# Designing an antibody Fv against a DUF3870 domain-containing protein

The target is a DUF3870 domain-containing protein from Bacteria candidate phyla.

Target sequence: MVAFDQISLRIIHEQELIIGPLAWDEAGKVVGLVIDKSHNSISFSGDQKDIINRLVAQYERLFGKASHEVCKEAVQDLIAEMTPEEIPSSLK

Starting heavy chain (HC) and light chain (LC), each numbered sequentially: VH: QVQLQESGPGLVKPSQTLSLTCSFSGFTLGFELFAFGWIRQPSGKGLEWLAHISGEDNKYYNPSLKSRLTISKDTSKNQVSLKITSVTAADTAVYFCARLTWWYRIITSWGQGTLVTVSS VL: DIQMTQSTSSLSASVGDRVTITCRASQSINDNLNWYQQKPGKAVKLLIYWADRLRSGVPSRFSGSGSGTDYTLTISSLQQEDFATYFCQQSLSEPLTFGQGTKLEIK

Backbone model:
Amino acid sequence: MVAFDQISLRIIHEQELIIGPLAWDEAGKVVGLVIDKSHNSISFSGDQKDIINRLVAQYERLFGKASHEVCKEAVQDLIAEMTPEEIPSSLK
Amino acid sequence: QVQLQESGPGLVKPSQTLSLTCSFSGFTLGFELFAFGWIRQPSGKGLEWLAHISGEDNKYYNPSLKSRLTISKDTSKNQVSLKITSVTAADTAVYFCARLTWWYRIITSWGQGTLVTVSS
Amino acid sequence: DIQMTQSTSSLSASVGDRVTITCRASQSINDNLNWYQQKPGKAVKLLIYWADRLRSGVPSRFSGSGSGTDYTLTISSLQQEDFATYFCQQSLSEPLTFGQGTKLEIK
């Protein structure tokens, strides 16, 4: 079973390659996404799929489809192991 | 996954123009976030950056070769091309296509490379 | 132009060894230093960006360190698949420049 915290970390790290420290600032705006300040762990307060969809939406506000495609690219191997029902809708 | 595929002539005669094309698949070309370009490696030698191009058509060339290089893009075909004029044996190398993050110039993806030999 | 120097062109090591590869810039590059792995017949792979950030999917035995002009790549416990050529690259300014490479070979 793929852990949604790893999905979130992958997304943030791949965005960091593009937008630098702003990647973490933007992730910090997502309600329910709890970030360890040392960048070592993610936890959730609420529905994990909804929170991940809102994380993707947060980056999409910056550069639209391009930001969204980066999120999908970051987790492509992880979501390949999941059923369609398990996959957050923004990553399909 | 993102894939970068180089296409080139294999063999070019001295003084001619070398033309290379890079085709992208598995990702829509995202020039807002990425630049695309070319790096070469002569046999048994190090890597040399040649050029890259952004979505706003900003072009950056290695100054040591700048007068001979032309980079261009075709966003409708997901392609980036490089021309090198007046080639010599010194231009014999493996040529790599690369995708770089636009602001930080970090090379996130490379093609497998295509060998171009300049010989009579 | 910023010159990048990898003073060691070839390094011999055994599986399980700790390996350190060094890279020096001709001027301060403010951690704009990336590390790549090259194997024959394969696409070059990004390992480390901004001196010490591990690319997602790269094994944790790889790490980077350094600042200013002096940077290192460390493999904490060498594996069979790690025998390759390693390049550093500065991304502070064009022209983008690479170290000459360090070939890691089986002892």
């Amino acid at each position: 079973m793929v852990a949604f915290d790893q999905i979130s970390l992958r997304i943030i790290h791949e965005q960091e390659l593009i937008i630098g420290p702003l990647a973490w600032d933007e992730a910090g705006k997502v309600v329910g996404l709890v970030i360890d300040k040392s960048h070592n762990s993610i936890s959730f307060s609420g529905d994990q799929k909804d929170i991940i969809n809102r994380l993707v939406a947060q980056y999409e506000r910056l550069f639209g489809k391009a930001s969204h495609e980066v999120c999908k690219e970051a987790v492509q191997d992880l979501i390949a192991e999941m059923t369609p029902e398990e996959i957050p809708s923004s990553l399909k | 996954q993102v894939q970068l595929q180089e296409s080139g002539p294999g063999l070019v005669k001295p003084s001619q123009t070398l033309s290379l094309t890079c085709s992208f698949s598995g990702f829509t070309l995202g020039f807002e976030l990425f630049a695309f370009g070319w790096i070469r490696q002569p046999s048994g030698k190090g890597l040399e950056w040649l050029a890259h191009i952004s979505g706003e058509d900003n072009k950056y060339y290695n100054p040591s070769l700048k007068s001979r290089l032309t980079i261009s893009k075709d966003t409708s075909k997901n392609q980036v091309s490089l021309k090198i004029t007046s080639v010599t044996a010194a231009d014999t190398a493996v040529y790599f296509c690369a995708r770089l993050t636009w602001w930080y110039r970090i090379i996130t993806s490379w093609g497998q490379g295509t060998l171009v030999t300049v010989s009579s | 132009d910023i010159q990048m120097t990898q003073s060691t062109s070839s390094l011999s090591a055994s599986v399980g060894d700790r390996v350190t590869i060094t890279c020096r810039a001709s001027q301060s590059i403010n951690d704009n230093l990336n590390w790549y792995q090259q194997k024959p017949g394969k696409a070059v792979k990004l390992l480390i960006y901004w001196a010490d950030r591990l690319r997602s999917g790269v094994p944790s035995r790889f790490s980077g360190s350094g600042s200013g002009t002096d940077y290192t790549l460390t493999i904490s416990s060498l594996q069979q698949e790690d025998f390759a050529t390693y390049f550093c690259q500065q991304s502070l300014s064009e022209p983008l420049t690479f170290g000459q490479g360090t070939k890691l070979e089986i002892k």

All structures and binding changes here are a model's predictions, not measurements.

1. What does HC p.Trp102Lys, in CDR-H3, do to binding? It is predicted to strengthen binding, and this variant becomes the working design. Neither the tryptophan nor the lysine stays in contact with the target, so the contacts do not explain the gain. One possibility is that a flexible, charged side chain suits this spot better than a large aromatic ring with no partner on the target.

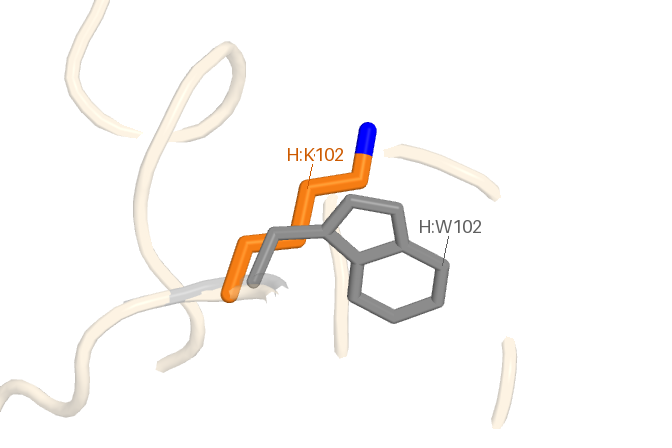
HC p.Trp102Lys is shown with the old side chain gray and the new one orange; target residues, blue in close-ups, are too distant to appear. Dashes in these pictures mark polar contacts in a single prediction; the text goes by what most predictions agree on, which may be fewer bonds.

2. How does HC p.Thr101Ile + LC p.Trp50Leu fare? Predicted affinity is far lower, and the pair is dropped. In CDR-H3, HC Thr101 hydrogen-bonds to the backbone of target Leu17 and rests against Leu17 and Ile18. In CDR-L2, LC Trp50 covers target Glu16, Gly20 and Pro21. The variant cannot be placed reliably on the target. Isoleucine lacks threonine's hydroxyl and leucine lacks tryptophan's broad face, so either loss, or both, could be responsible.

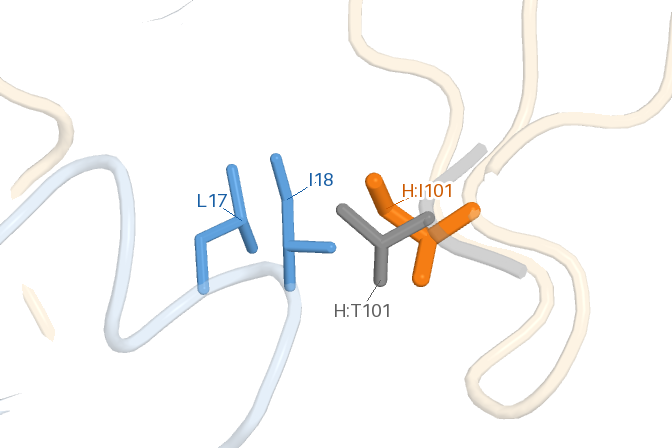
HC p.Thr101Ile is shown with target Leu17 and Ile18.

3. What follows from HC p.Leu33Val, in CDR-H1? The variant is expected to be a weaker binder, so leucine stays. Both side chains meet target Ile18, Phe63 and Ala66, a nonpolar patch. Elsewhere, HC Leu29 leaves target Ala66, and LC Tyr49 loses a hydrogen bond to target His13. Valine is shorter and branches nearer the backbone, so it may reach the same patch only by disturbing the surrounding fit.

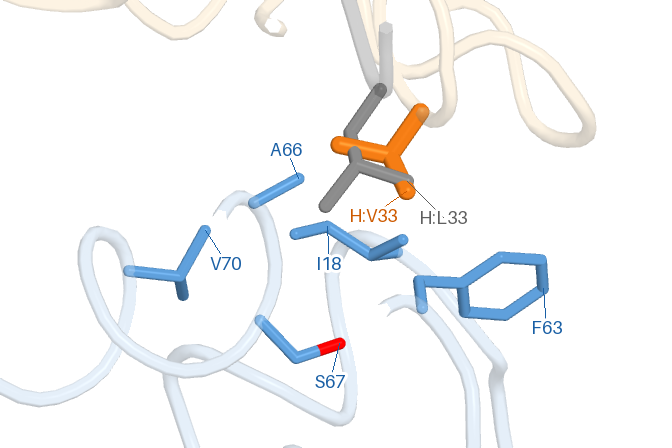
HC p.Leu33Val appears with target Ile18, Phe63, Ala66, Ser67 and Val70.

4. What about HC p.Leu33Phe at the same position? It scores below the working design and is set aside. The ring keeps leucine's partners, target Ile18, Phe63 and Ala66, and also reaches Ser67 and Val70. However, HC Trp103 loses its contact with target Phe63. The larger side chain may crowd a patch that the two loops share, so touching more of the target need not mean fitting it better.

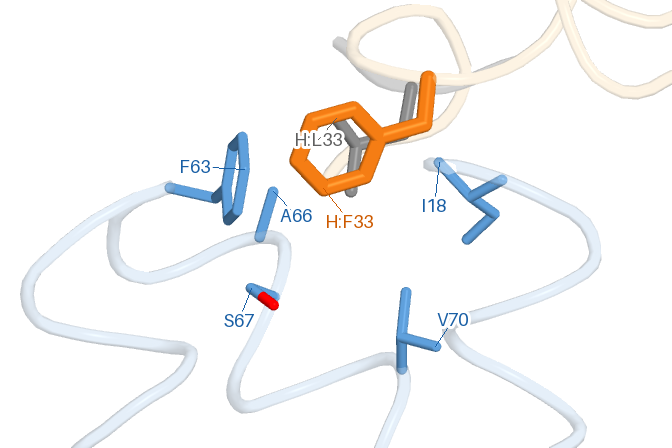
HC p.Leu33Phe appears with target Ile18, Phe63, Ala66, Ser67 and Val70.

5. Does HC p.Thr28Tyr, in CDR-H1, change binding? Predicted affinity is about the same, and threonine is retained. HC Thr28 only grazes target Glu69, whereas tyrosine lies against Lys65, Ala66 and Glu69. Meanwhile, HC Leu29 gives up target Lys65 and Ala66, and the hydrogen bond from LC Tyr49 to target His13 disappears. The tyrosine seems largely to take over surface that its neighbour already covers.

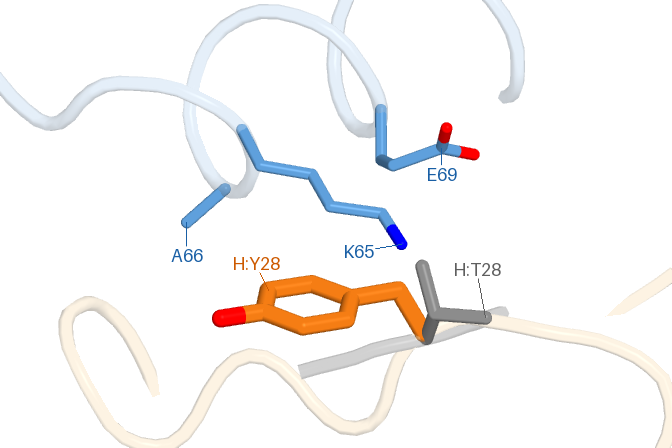
HC p.Thr28Tyr is drawn beside target Lys65, Ala66 and Glu69.

6. What is the effect of HC p.Leu33Asp? It is predicted to weaken binding greatly and is not kept. Leucine sits against target Ile18, Phe63 and Ala66, but with aspartate no dependable arrangement of the complex emerges. The two side chains have similar branched shapes, which points to charge as the likely problem: burying a carboxylate means stripping away its water, and a nonpolar patch offers little in return.

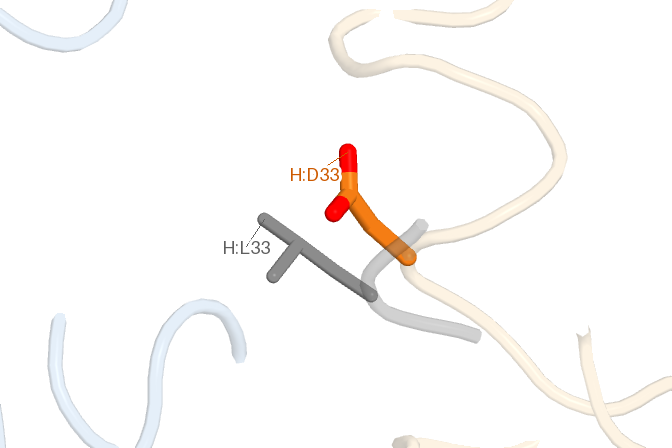
HC p.Leu33Asp is shown with the old binder overlaid on the new pose and no target residue near enough to draw.

7. How does HC p.Arg99Tyr + HC p.Tyr104Gly, both in CDR-H3, compare? It scores far below the working design and is discarded. HC Arg99 forms a salt bridge with target Glu73, and HC Tyr104 lies over target Ile18, Ile19 and Gly20. Neither replacement keeps a lasting contact, and the binder shifts. HC Trp103 gains target Gly20 and Pro21, HC Leu29 trades target Lys65 for Val70, and HC Gln1 and Val2 release target Gln76 and Glu73, respectively. The lost charge and the lost ring may both matter, but this variant cannot separate them.

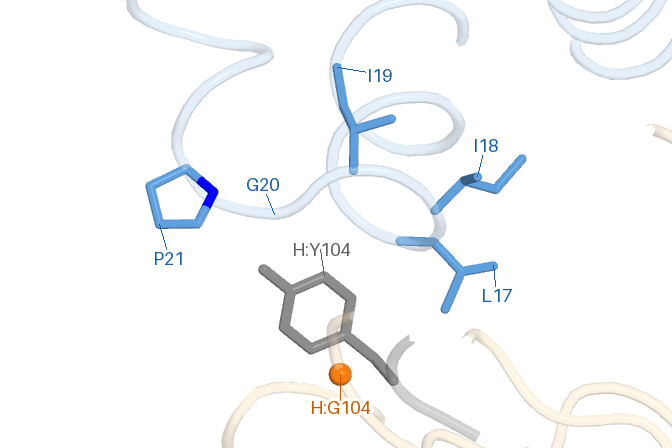
HC p.Tyr104Gly is shown with the target stretch from Leu17 to Pro21.

8. What happens with LC p.Asp52Ser, in CDR-L2? The variant scores about level with the working design, which keeps its aspartate. Neither residue engages the target steadily, although nearby LC Trp50 and Arg53 do. Removing the negative charge here appears to matter little, even within a loop that takes part in the interface.

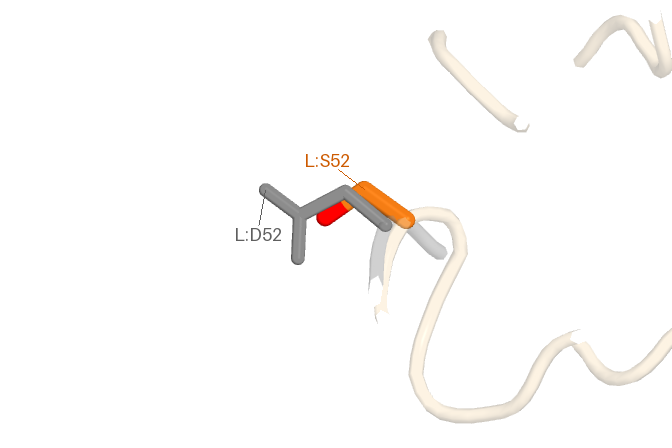
LC p.Asp52Ser is shown with no target residue in range.

9. What does HC p.Tyr104Val do? The variant is expected to be a much weaker binder, so tyrosine stays. Where the ring rests on target Ile18, Ile19 and Gly20, valine only skims the stretch from Glu16 to Gly20. HC Trp103 picks up target Ile19, but HC Leu33 loses target Phe63, and HC Gln1 and Val2 lose target Gln76 and Glu73. This mutation isolates position 104. Glycine leaves the target backbone accessible, and a broad ring probably covers that surface in a way a small residue cannot.

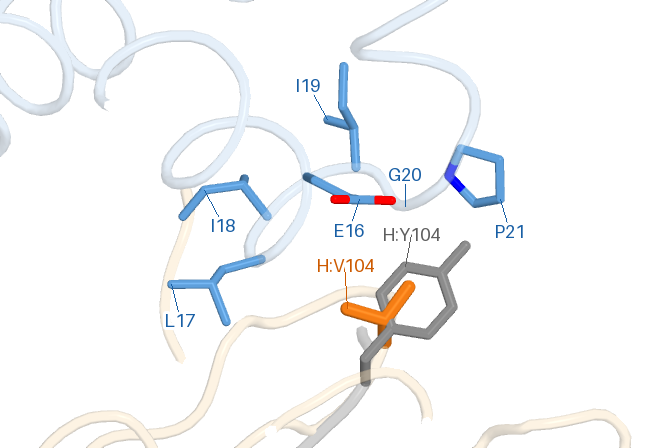
HC p.Tyr104Val is shown with the target stretch from Glu16 to Pro21.

10. Where does HC p.Phe34Ile + LC p.Arg55Thr stand? Its predicted affinity is far lower, and neither mutation is carried forward. In CDR-H1, HC Phe34 touches target Ile18 and Val70. In CDR-L2, LC Arg55 forms a salt bridge with target Glu14 and leans on Leu17. Neither shorter replacement holds on to the target. HC Thr108 gains target Leu17, while HC Leu29 loses target Lys65. Lost aromatic packing and lost charge pairing are both plausible causes, and their shares are unknown.

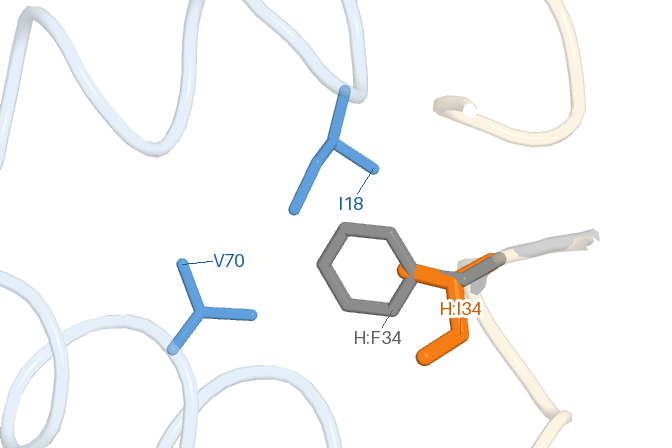
HC p.Phe34Ile is drawn with target Ile18 and Val70.

11. How does HC p.Phe34Tyr + LC p.Glu94Pro fare? It is expected to be a stronger binder and becomes the working design, with HC Lys102 still in place. HC Tyr34 keeps phenylalanine's contact with target Ile18 but not with Val70. LC position 94, in CDR-L3, has no lasting target contact before or after. The contacts therefore leave the gain unexplained. Tyrosine preserves the ring and proline may stiffen its loop, but neither mutation can be credited alone.

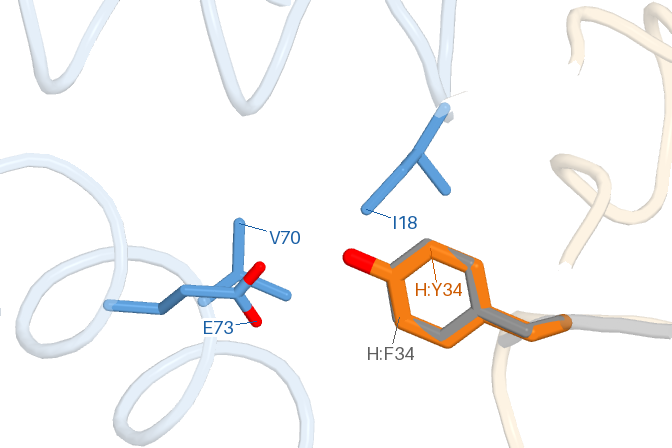
HC p.Phe34Tyr is drawn with target Ile18, Val70 and Glu73.

12. What follows from HC p.Phe36Ile, in CDR-H1? Predicted affinity is essentially unchanged, and phenylalanine remains. Neither side chain has a steady partner on the target. Elsewhere, HC Tyr34 gains target Val70 and LC Trp50 gains target Pro21, while HC Leu29 loses target Lys65 and HC Glu32 loses target Ala66. These indirect adjustments may roughly cancel.

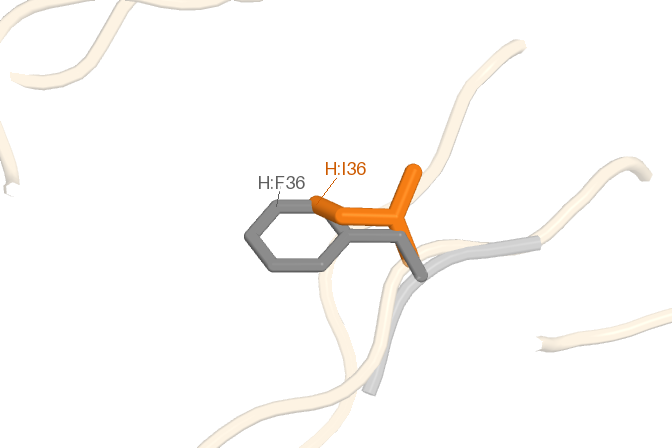
HC p.Phe36Ile is shown with no target residue close enough to appear.

13. Does HC p.Leu33Tyr change binding? It is predicted to weaken binding sharply, and leucine again stays. Tyrosine retains target Ile18, Phe63 and Ala66, adds Ser67, and hydrogen-bonds to the backbone of Phe63. LC Trp50 also gains target Pro21. Yet HC Trp103 loses target Phe63, just as it does with phenylalanine at HC position 33. The repetition suggests that a ring is too bulky here, even with an added hydrogen bond. The contacts do not show why tyrosine's penalty is larger.

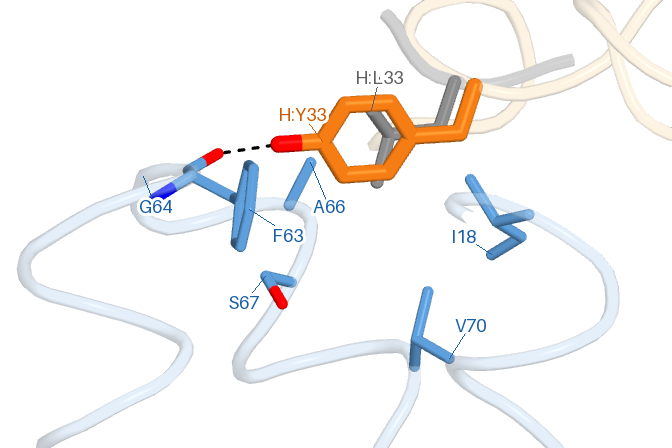
HC p.Leu33Tyr appears among target residues including Ile18, Phe63, Ala66 and Ser67.

14. What is the effect of HC p.Phe27Trp, in CDR-H1? It scores on a par with the working design and is not adopted. Phenylalanine sits against target Glu69, Val70 and Glu73, whereas tryptophan only brushes Val70 and Glu73. HC Tyr34 gains contact with target Val70, which may offset the looser fit. Either aromatic residue seems tolerable here.

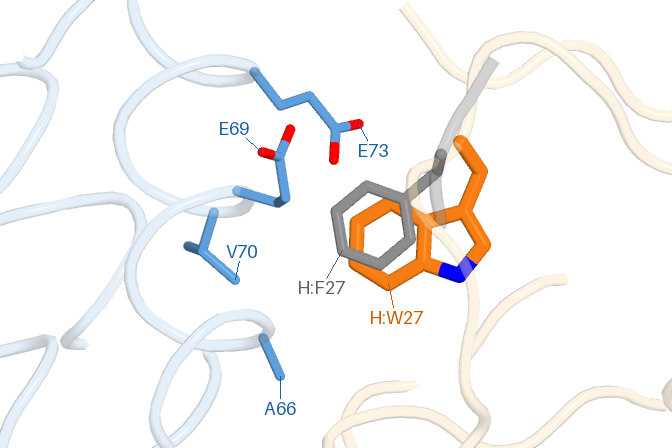
HC p.Phe27Trp is shown with target Ala66, Glu69, Val70 and Glu73.

15. What happens with HC p.Thr108Tyr, in CDR-H3? Predicted affinity is lower, so threonine is kept. Threonine scarcely reaches target Leu17, while tyrosine contacts Glu14, Leu17 and Ile18 and hydrogen-bonds to Glu14. However, HC Gln1 loses its backbone hydrogen bond to target Gln76, HC Val2 leaves target Glu73, and HC Leu29 leaves target Lys65. Added bulk against one target helix may lever the binder away from the other.

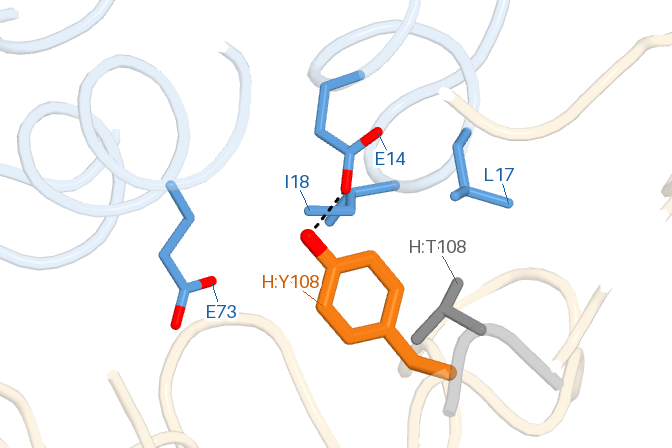
HC p.Thr108Tyr is drawn with target Glu14, Leu17, Ile18 and Glu73.

16. How does HC p.Glu32Leu + LC p.Ser56Arg compare? Predicted affinity is about the same, and the working design stands. In CDR-H1, HC position 32 touches target Ala66 with either side chain. In CDR-L2, LC Ser56 contacts target Arg10; arginine keeps that contact, reaches target Ala74, and forms salt bridges with Glu14 and Glu73. HC Thr28 and Leu29 gain backbone hydrogen bonds to target Glu69. Against this, LC Tyr49 loses its hydrogen bond and packing with target Glu16, and LC Arg55 leaves target Leu17. The gains and losses may balance.

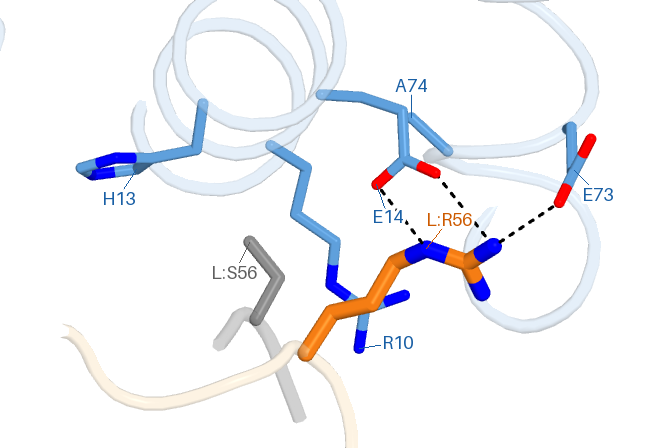
LC p.Ser56Arg appears with target Arg10, His13, Glu14, Glu73 and Ala74.

The best design overall is variant 11, which carries HC p.Trp102Lys + HC p.Phe34Tyr + LC p.Glu94Pro. Its predicted affinity is far higher than that of the starting design, and its interface is modelled with confidence.

Final sequences: VH: QVQLQESGPGLVKPSQTLSLTCSFSGFTLGFELYAFGWIRQPSGKGLEWLAHISGEDNKYYNPSLKSRLTISKDTSKNQVSLKITSVTAADTAVYFCARLTKWYRIITSWGQGTLVTVSS VL: DIQMTQSTSSLSASVGDRVTITCRASQSINDNLNWYQQKPGKAVKLLIYWADRLRSGVPSRFSGSGSGTDYTLTISSLQQEDFATYFCQQSLSPPLTFGQGTKLEIK

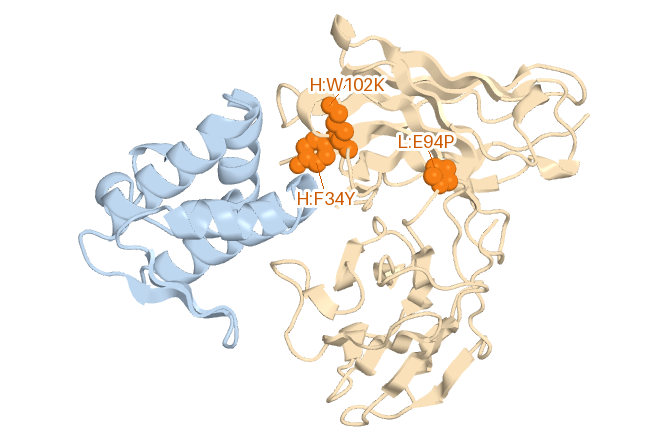
The final complex is shown with the target pale blue, the binder pale orange and the side chains that differ from the start as orange spheres.

Against this target, the predictions favor nonpolar coverage of Leu17 through Gly20, together with Phe63 and Ala66. The clearest preferences are a medium-sized aliphatic residue, leucine, at HC position 33 and a broad ring, tyrosine, at HC position 104, with room for HC Trp103 to reach target Phe63. Paired mutations suggest, less firmly, keeping an aromatic residue at HC position 34, the hydroxyl of HC Thr101 and the ring of LC Trp50. Around this core, the favored design pairs arginines with acidic residues: HC Arg99 with target Glu73, LC Arg53 with target Glu16, and LC Arg55 with target Glu14.

The predictions disfavor a shorter, aromatic or acidic residue at HC position 33, a small one at HC position 104, and tyrosine's bulk at HC position 108. New contacts that displace existing ones bring no predicted benefit in these variants. The favored route preserves the core and its salt bridges, with lysine at HC position 102 and the combination of HC Tyr34 and LC Pro94.